The target was an antibiotic biosynthesis monooxygenase family protein from Pseudomonadota.

Target sequence: MDETSPVERQLAAEAAPAVLINLLTLDGADKARFPEAWTGDARFMRRQPGIIPTQLHRAIGESPTCLNHALWESTGTFRAAFTHPEFTARLSAYPSTAVASLHLFQQVAANGICAG

Starting nanobody, numbered sequentially along the chain: QVQLQESGGGLVQAGGSLRLSCAASGGISSLKYMAWFRQAPGKAREFAAGIRIANDRTDYEDSVKGRFTISRDNAKNTMYLQMNSLKPEDTAVYYCAAPPMAYSRLYISALFFAYWGKGTQVTVSS

Here is the predicted structure of the unmutated complex.
Amino acid sequence: MDETSPVERQLAAEAAPAVLINLLTLDGADKARFPEAWTGDARFMRRQPGIIPTQLHRAIGESPTCLNHALWESTGTFRAAFTHPEFTARLSAYPSTAVASLHLFQQVAANGICAG
Amino acid sequence: QVQLQESGGGLVQAGGSLRLSCAASGGISSLKYMAWFRQAPGKAREFAAGIRIANDRTDYEDSVKGRFTISRDNAKNTMYLQMNSLKPEDTAVYYCAAPPMAYSRLYISALFFAYWGKGTQVTVSS
Repeated sequence: MDETSPVERQLAAEAAPAVLINLLTLDGADKARFPEAWTGDARFMRRQPGIIPTQLHRAIGESPTCLNHALWESTGTFRAAFTHPEFTARLSAYPSTAVASLHLFQQVAANGICAG
Repeated sequence: QVQLQESGGGLVQAGGSLRLSCAASGGISSLKYMAWFRQAPGKAREFAAGIRIANDRTDYEDSVKGRFTISRDNAKNTMYLQMNSLKPEDTAVYYCAAPPMAYSRLYISALFFAYWGKGTQVTVSS
């Protein structure tokens, strides 16, 4: 092991609220099939404590990239949902070319621009 | 669903060797990585070694480097852990594990692994 992953440390940290960004890359042929797999996961996730509405995005044009954006009450509520056996079982429904890149963020207040 | 079954555990004297096997079955075409975790009494499951299916590139936890060797037989869908120069500190239940999808980076926390075998006991006596 020669690399420490930020998301592993983020999952252990305490922060509230937490913004999940999950960037997924796919084979271009699989891009059209992605929304169906995601919908099953999203329905499960919407029932979990601490989620605020989630949105799936598709990259403009031919890019094989999708973005899932969600707000969670805390890193703890996200961690509980992320490790839930039902969620992990549903991940097998994704196309085999899917590669996930997850990161957690906190909103930042900038005076006169955004409240955070 | 992917099923993992370990074998090869047992009792061995310090300095001895054991070879663990993990047979994978069911829905295995999506597997990109396989790993061995171990759990000593009273401790959490911890990553020991892993192997990338596409190219057989390996990863080792520092305390086992040079003593443990992970390998695969693709035709049998079986992963192996050759454990040499065993120490009493290697006493643990050893689990075969795999993540449920590909991630852009290697994650060694058990939180990123969804498929687990039942474990095989390795006991190293003085």

All structures and binding outcomes here were computed, and none was checked by experiment.

The first candidate, S109G+F112P, was predicted to bind far worse than the starting design. In the binder's CDR3, Ser109 had made a backbone hydrogen bond to target Glu8, while Phe112 had rested against target Glu8, Leu11 and Phe82. The mutant could not be placed reliably on the target. Losing the aromatic ring or disturbing the loop's backbone could each have been responsible.

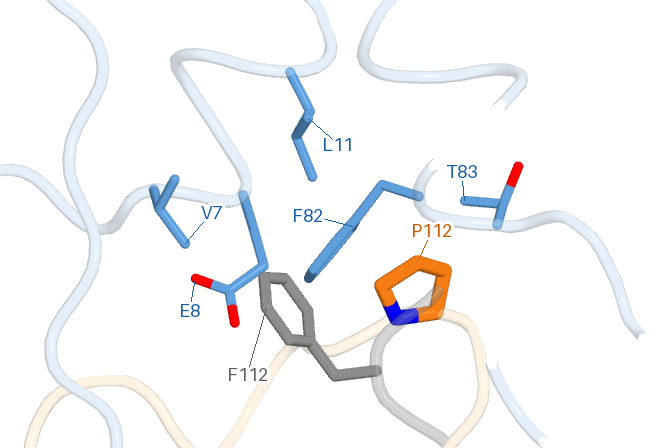
F112P near target Glu8, Leu11 and Phe82, with the old side chain in gray, the new one in orange and target residues in blue. Each close-up shows one of several predicted models, with close polar atoms joined by dashes; a bond that most other predictions lack is treated as absent in the text.

With S104P, the modelled complex appeared more stable than the starting one. Ser104 in CDR3 had hydrogen-bonded to the backbone of target Ala100 and to target Ser101. Proline gave up both bonds and lay against target Val99 and Ser101. Its ring may have stiffened the loop in a shape suited to this strand. S104P was carried forward.

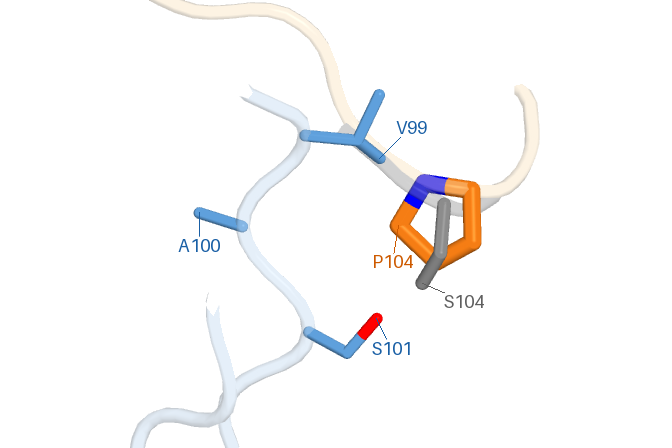
S104P beside target Val99, Ala100 and Ser101.

P100H was predicted to give a far poorer binder than the best design so far. Pro100 in CDR3 had touched Thr88 and Leu91 on a target helix, and with histidine there, no dependable binding arrangement emerged. The larger ring may have been hard to accommodate in the loop as it then stood.

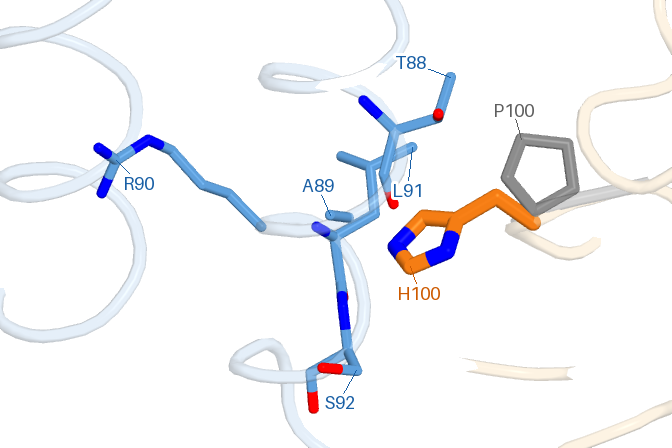
P100H overlaid on the earlier design's pose, near target Thr88, Leu91 and Ser92.

P104S+L111E was expected to compromise binding. The restored Ser104 recovered its hydrogen bonds to target Ala100 and Ser101. Further along CDR3, Leu111 had contacted target Leu11, Ala12 and Arg79, whereas glutamate met only target Thr83. The binder shifted and gained a salt bridge from its Arg57 to target Glu3, but the new polar contacts apparently did not repay the lost packing.

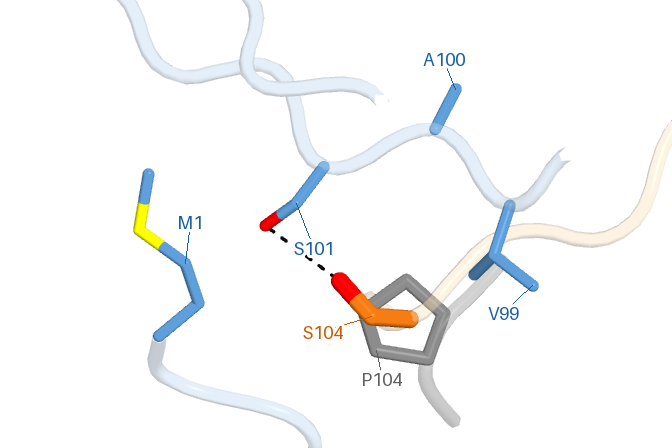
P104S beside target Val99, Ala100 and Ser101.

Y103W+Y107L was a large predicted setback. Both tyrosines sat in CDR3, Tyr103 against target Ala100 and Leu102, and Tyr107 against target Ser5, Val7 and Glu8. One mutation enlarged an aromatic side chain and the other removed one. With no trustworthy structure of the complex, their effects could not be separated.

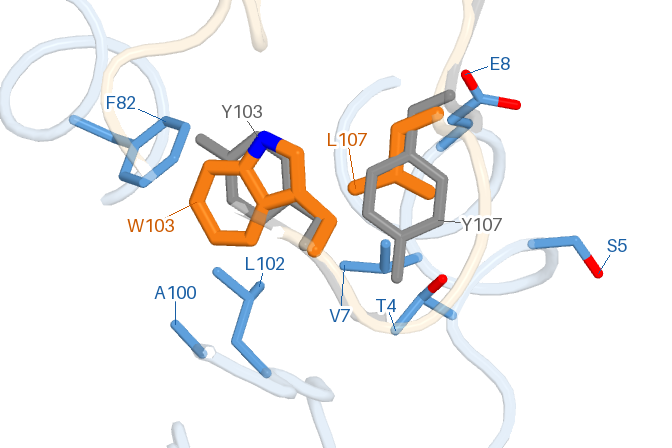
Y103W+Y107L near target Ser5, Val7, Glu8, Ala100 and Leu102.

According to the model, P99A+P100H probably raised affinity. CDR3 position 99 made no consistent target contact as either proline or alanine. His100 touched target Leu91 and Ser92, where proline had touched Thr88 and Leu91. The binder repositioned, bringing its CDR1 Ser30 against target Ser92 and letting its Lys32 hydrogen-bond to the backbone of target Leu91 and Tyr94. Since P100H alone had fared so badly, alanine plausibly freed the loop to accommodate histidine. Both mutations were kept.

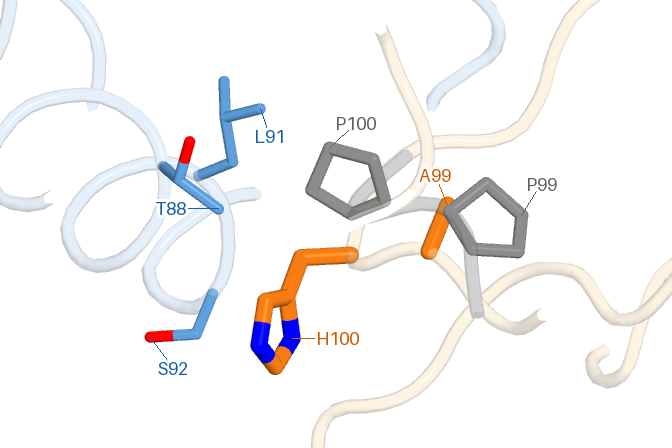
P99A+P100H near target Thr88, Leu91 and Ser92.

For L106V+L111F, the predicted interface was much worse than that of the best design so far. Leu106 in CDR3 had packed against target Pro6, but the shorter valine only grazed target Ser5, Pro6 and Val7. Phe111 kept leucine's contacts with target Leu11 and Arg79 and added Thr83. Too little reach at 106 or awkward bulk at 111 may have cost more than that addition supplied.

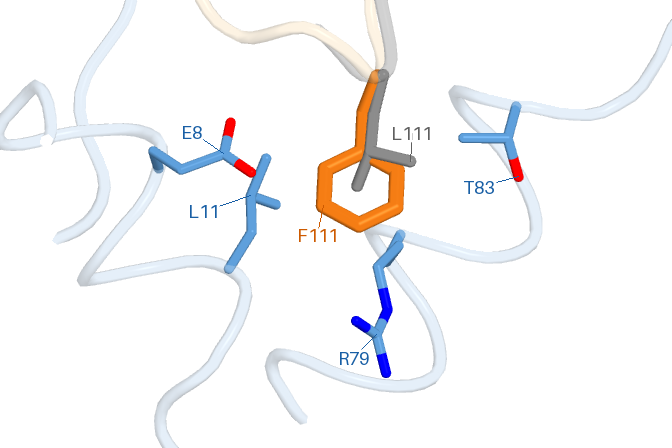
L111F among target Glu8, Leu11, Arg79 and Thr83.

Carrying S30A+S109P, the modelled complex looked far less stable. Binder Ala30 still touched target Ser92, as serine had. Binder Pro109 lay against target Val7 and Glu8 but lacked serine's hydrogen bond to Glu8, and binder Tyr107 lost contact with Val7. Backbone strain from proline was a plausible cause, though it was not tested alone.

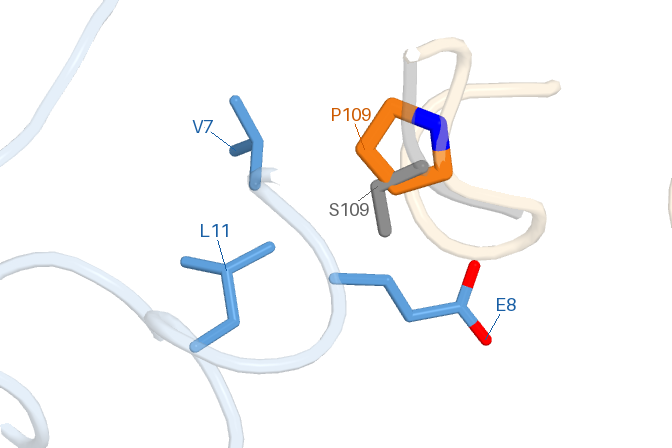
S109P beside target Val7, Glu8 and Leu11.

S30T+P104L probably made a worse binder, by prediction. Binder Thr30 remained against target Ser92. Binder Leu104 kept proline's contact with target Val99 and formed a backbone hydrogen bond with target Ala100, but no longer touched Ser101. Binder Lys32 also moved a hydrogen bond from target Leu91 to Ser92. As with serine at 104, bonding to Ala100 did not appear to replace what proline offered.

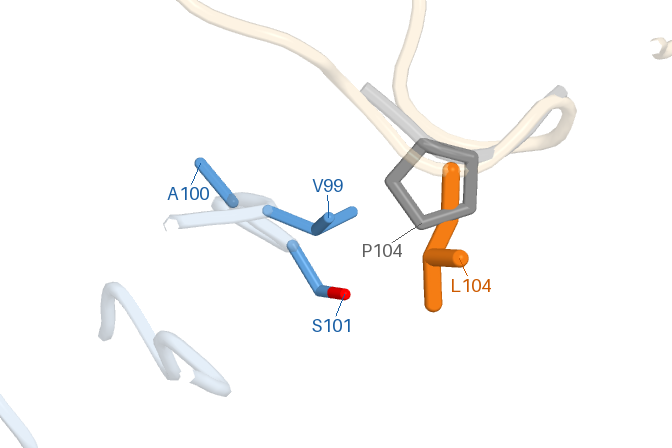
P104L beside target Val99, Ala100 and Ser101.

R52K+L111I+F112K was expected to impair binding severely. Arg52 in CDR2 had contacted target Val99, binder Leu111 had met target Leu11 and Arg79, and binder Phe112 had covered target Val7, Leu11 and Leu102. The mutant had no reliably predicted placement. Putting charged lysine on that hydrophobic patch was the likeliest problem, although the two milder mutations could have contributed.

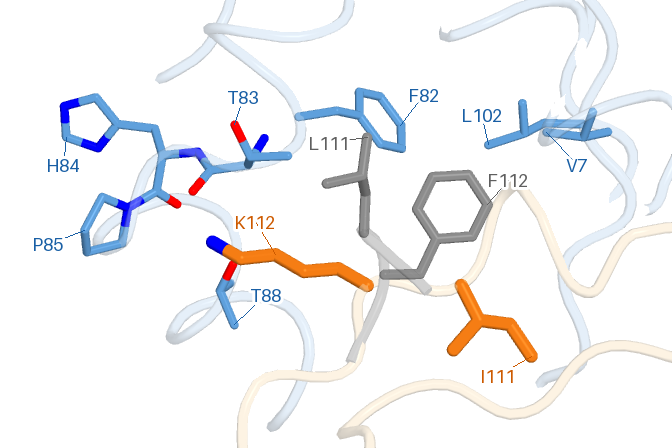
L111I+F112K overlaid on the earlier design's pose, near target Val7, Phe82, Thr83 and Leu102.

L106G+F112L amounted to a major setback in the predictions. Without a side chain, binder Gly106 only brushed target Ser5 and Pro6. Binder Leu112 touched target Phe82 but left Val7, Leu11 and Leu102, which phenylalanine had covered. Both mutations removed nonpolar surface, and hydrophobic character alone did not preserve the contacts at 112.

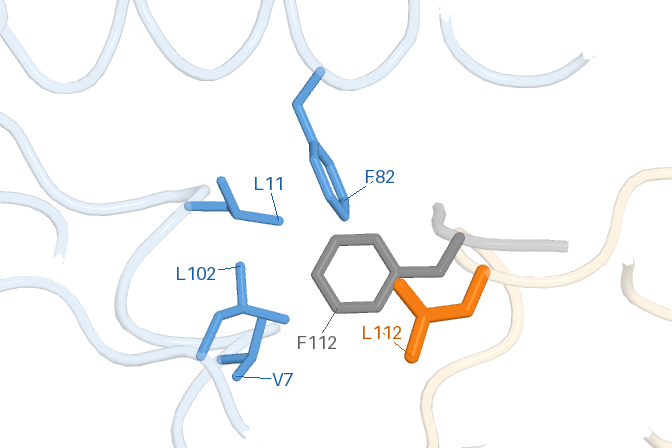
L112 after the F112L mutation, with target Val7, Leu11, Phe82 and Leu102.

The model suggested that A54F left affinity about unchanged. This CDR2 position touched Thr97 in a target loop as either alanine or phenylalanine. The added ring found no new partner, and the mutation was not kept.

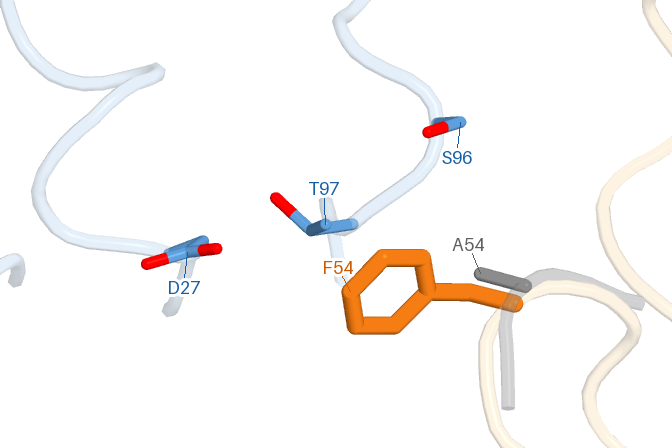
A54F near target Ser96 and Thr97.

The Y107V candidate was predicted to bind about as well as the best design so far. Valine contacted the same target residues as tyrosine, namely Val7, Ser101 and Leu102, so a compact hydrophobic side chain seemed sufficient here. The mutation was not adopted on its own.

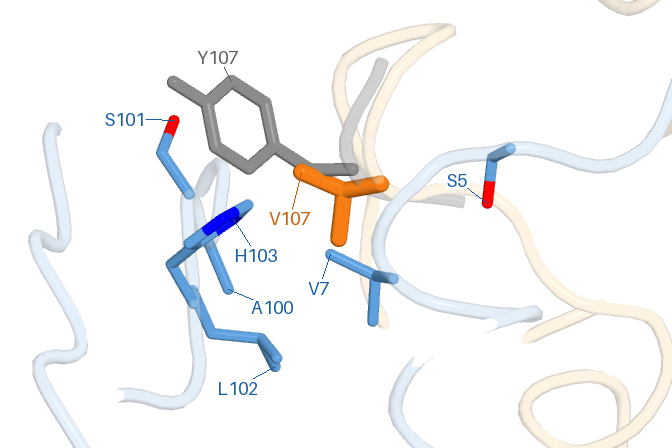
Y107V among target Val7, Ser101 and Leu102.

With S30G+L106W+Y107V, the computed complex appeared more stable. Binder Gly30 kept only a faint contact with target Ser92, and binder Val107 again matched tyrosine's contacts. Binder Trp106 retained leucine's contact with target Pro6, reached target Ser101 and made a backbone hydrogen bond with target Val7. The gain came despite the loss of hydrogen bonds from binder Ser109 and Ala110 to target Glu8. Tryptophan spanning two target segments was an attractive explanation, but its effect was not isolated. All three mutations were carried forward.

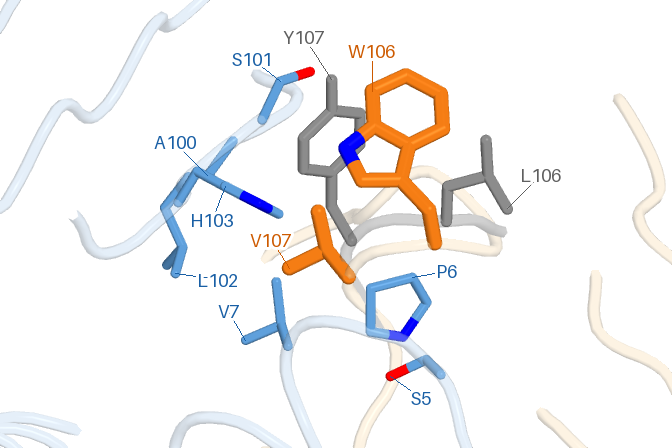
L106W+Y107V near target Pro6, Val7, Ser101 and Leu102.

V107E+S109A+L111E was predicted to yield a poorer binder. Binder Glu107 kept valine's contacts and added hydrogen bonds to target Ser101 and the backbone of Leu102. Binder Ala109 still touched target Glu8, and binder Glu111 met target Arg79, which leucine had only skimmed. However, binder Trp106 lost its backbone bond to target Val7. The cost of shedding water from two carboxylates may have outweighed the new bonds.

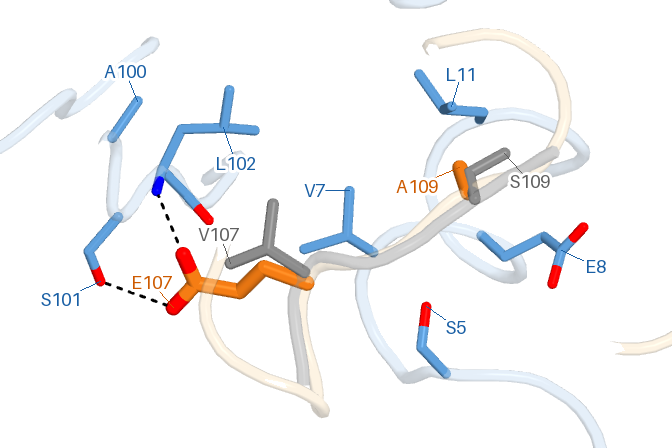
V107E+S109A near target Val7, Glu8, Ser101 and Leu102.

The best design overall carried S30G+P99A+P100H+S104P+L106W+Y107V. It was predicted to bind far better than the starting nanobody, with moderate confidence in the modelled interface.

Final sequence: QVQLQESGGGLVQAGGSLRLSCAASGGISGLKYMAWFRQAPGKAREFAAGIRIANDRTDYEDSVKGRFTISRDNAKNTMYLQMNSLKPEDTAVYYCAAAHMAYPRWVISALFFAYWGKGTQVTVSS

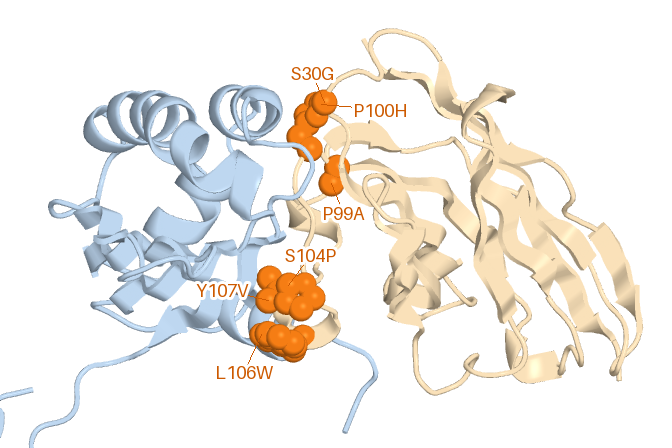
The final complex, with the target in pale blue, the binder in pale orange and the mutated side chains as orange spheres.

For this target, the predictions favored a CDR3 lying along the target's Val99 to Leu102 strand, with binder Ala102 bonded backbone to backbone with target Ala100 and binder Met101 covering target Leu91, Tyr94 and nearby strand residues. They favored proline at binder position 104, and histidine at 100 when paired with alanine at 99, in a pose where binder Lys32 bonded to the target backbone. Around target Pro6, Val7 and Leu11, they favored a large side chain such as tryptophan at binder position 106, valine or tyrosine at 107, and phenylalanine at 112.

Candidates that shrank binder position 106, replaced Phe112 or Leu111, put glycine or proline at 109, or put glutamate at 107 all fared worse, although each carried several mutations and individual blame remained uncertain. Extra bulk at 54 brought no predicted benefit. Overall, loop shape and nonpolar packing appeared to matter more than added hydrogen bonds.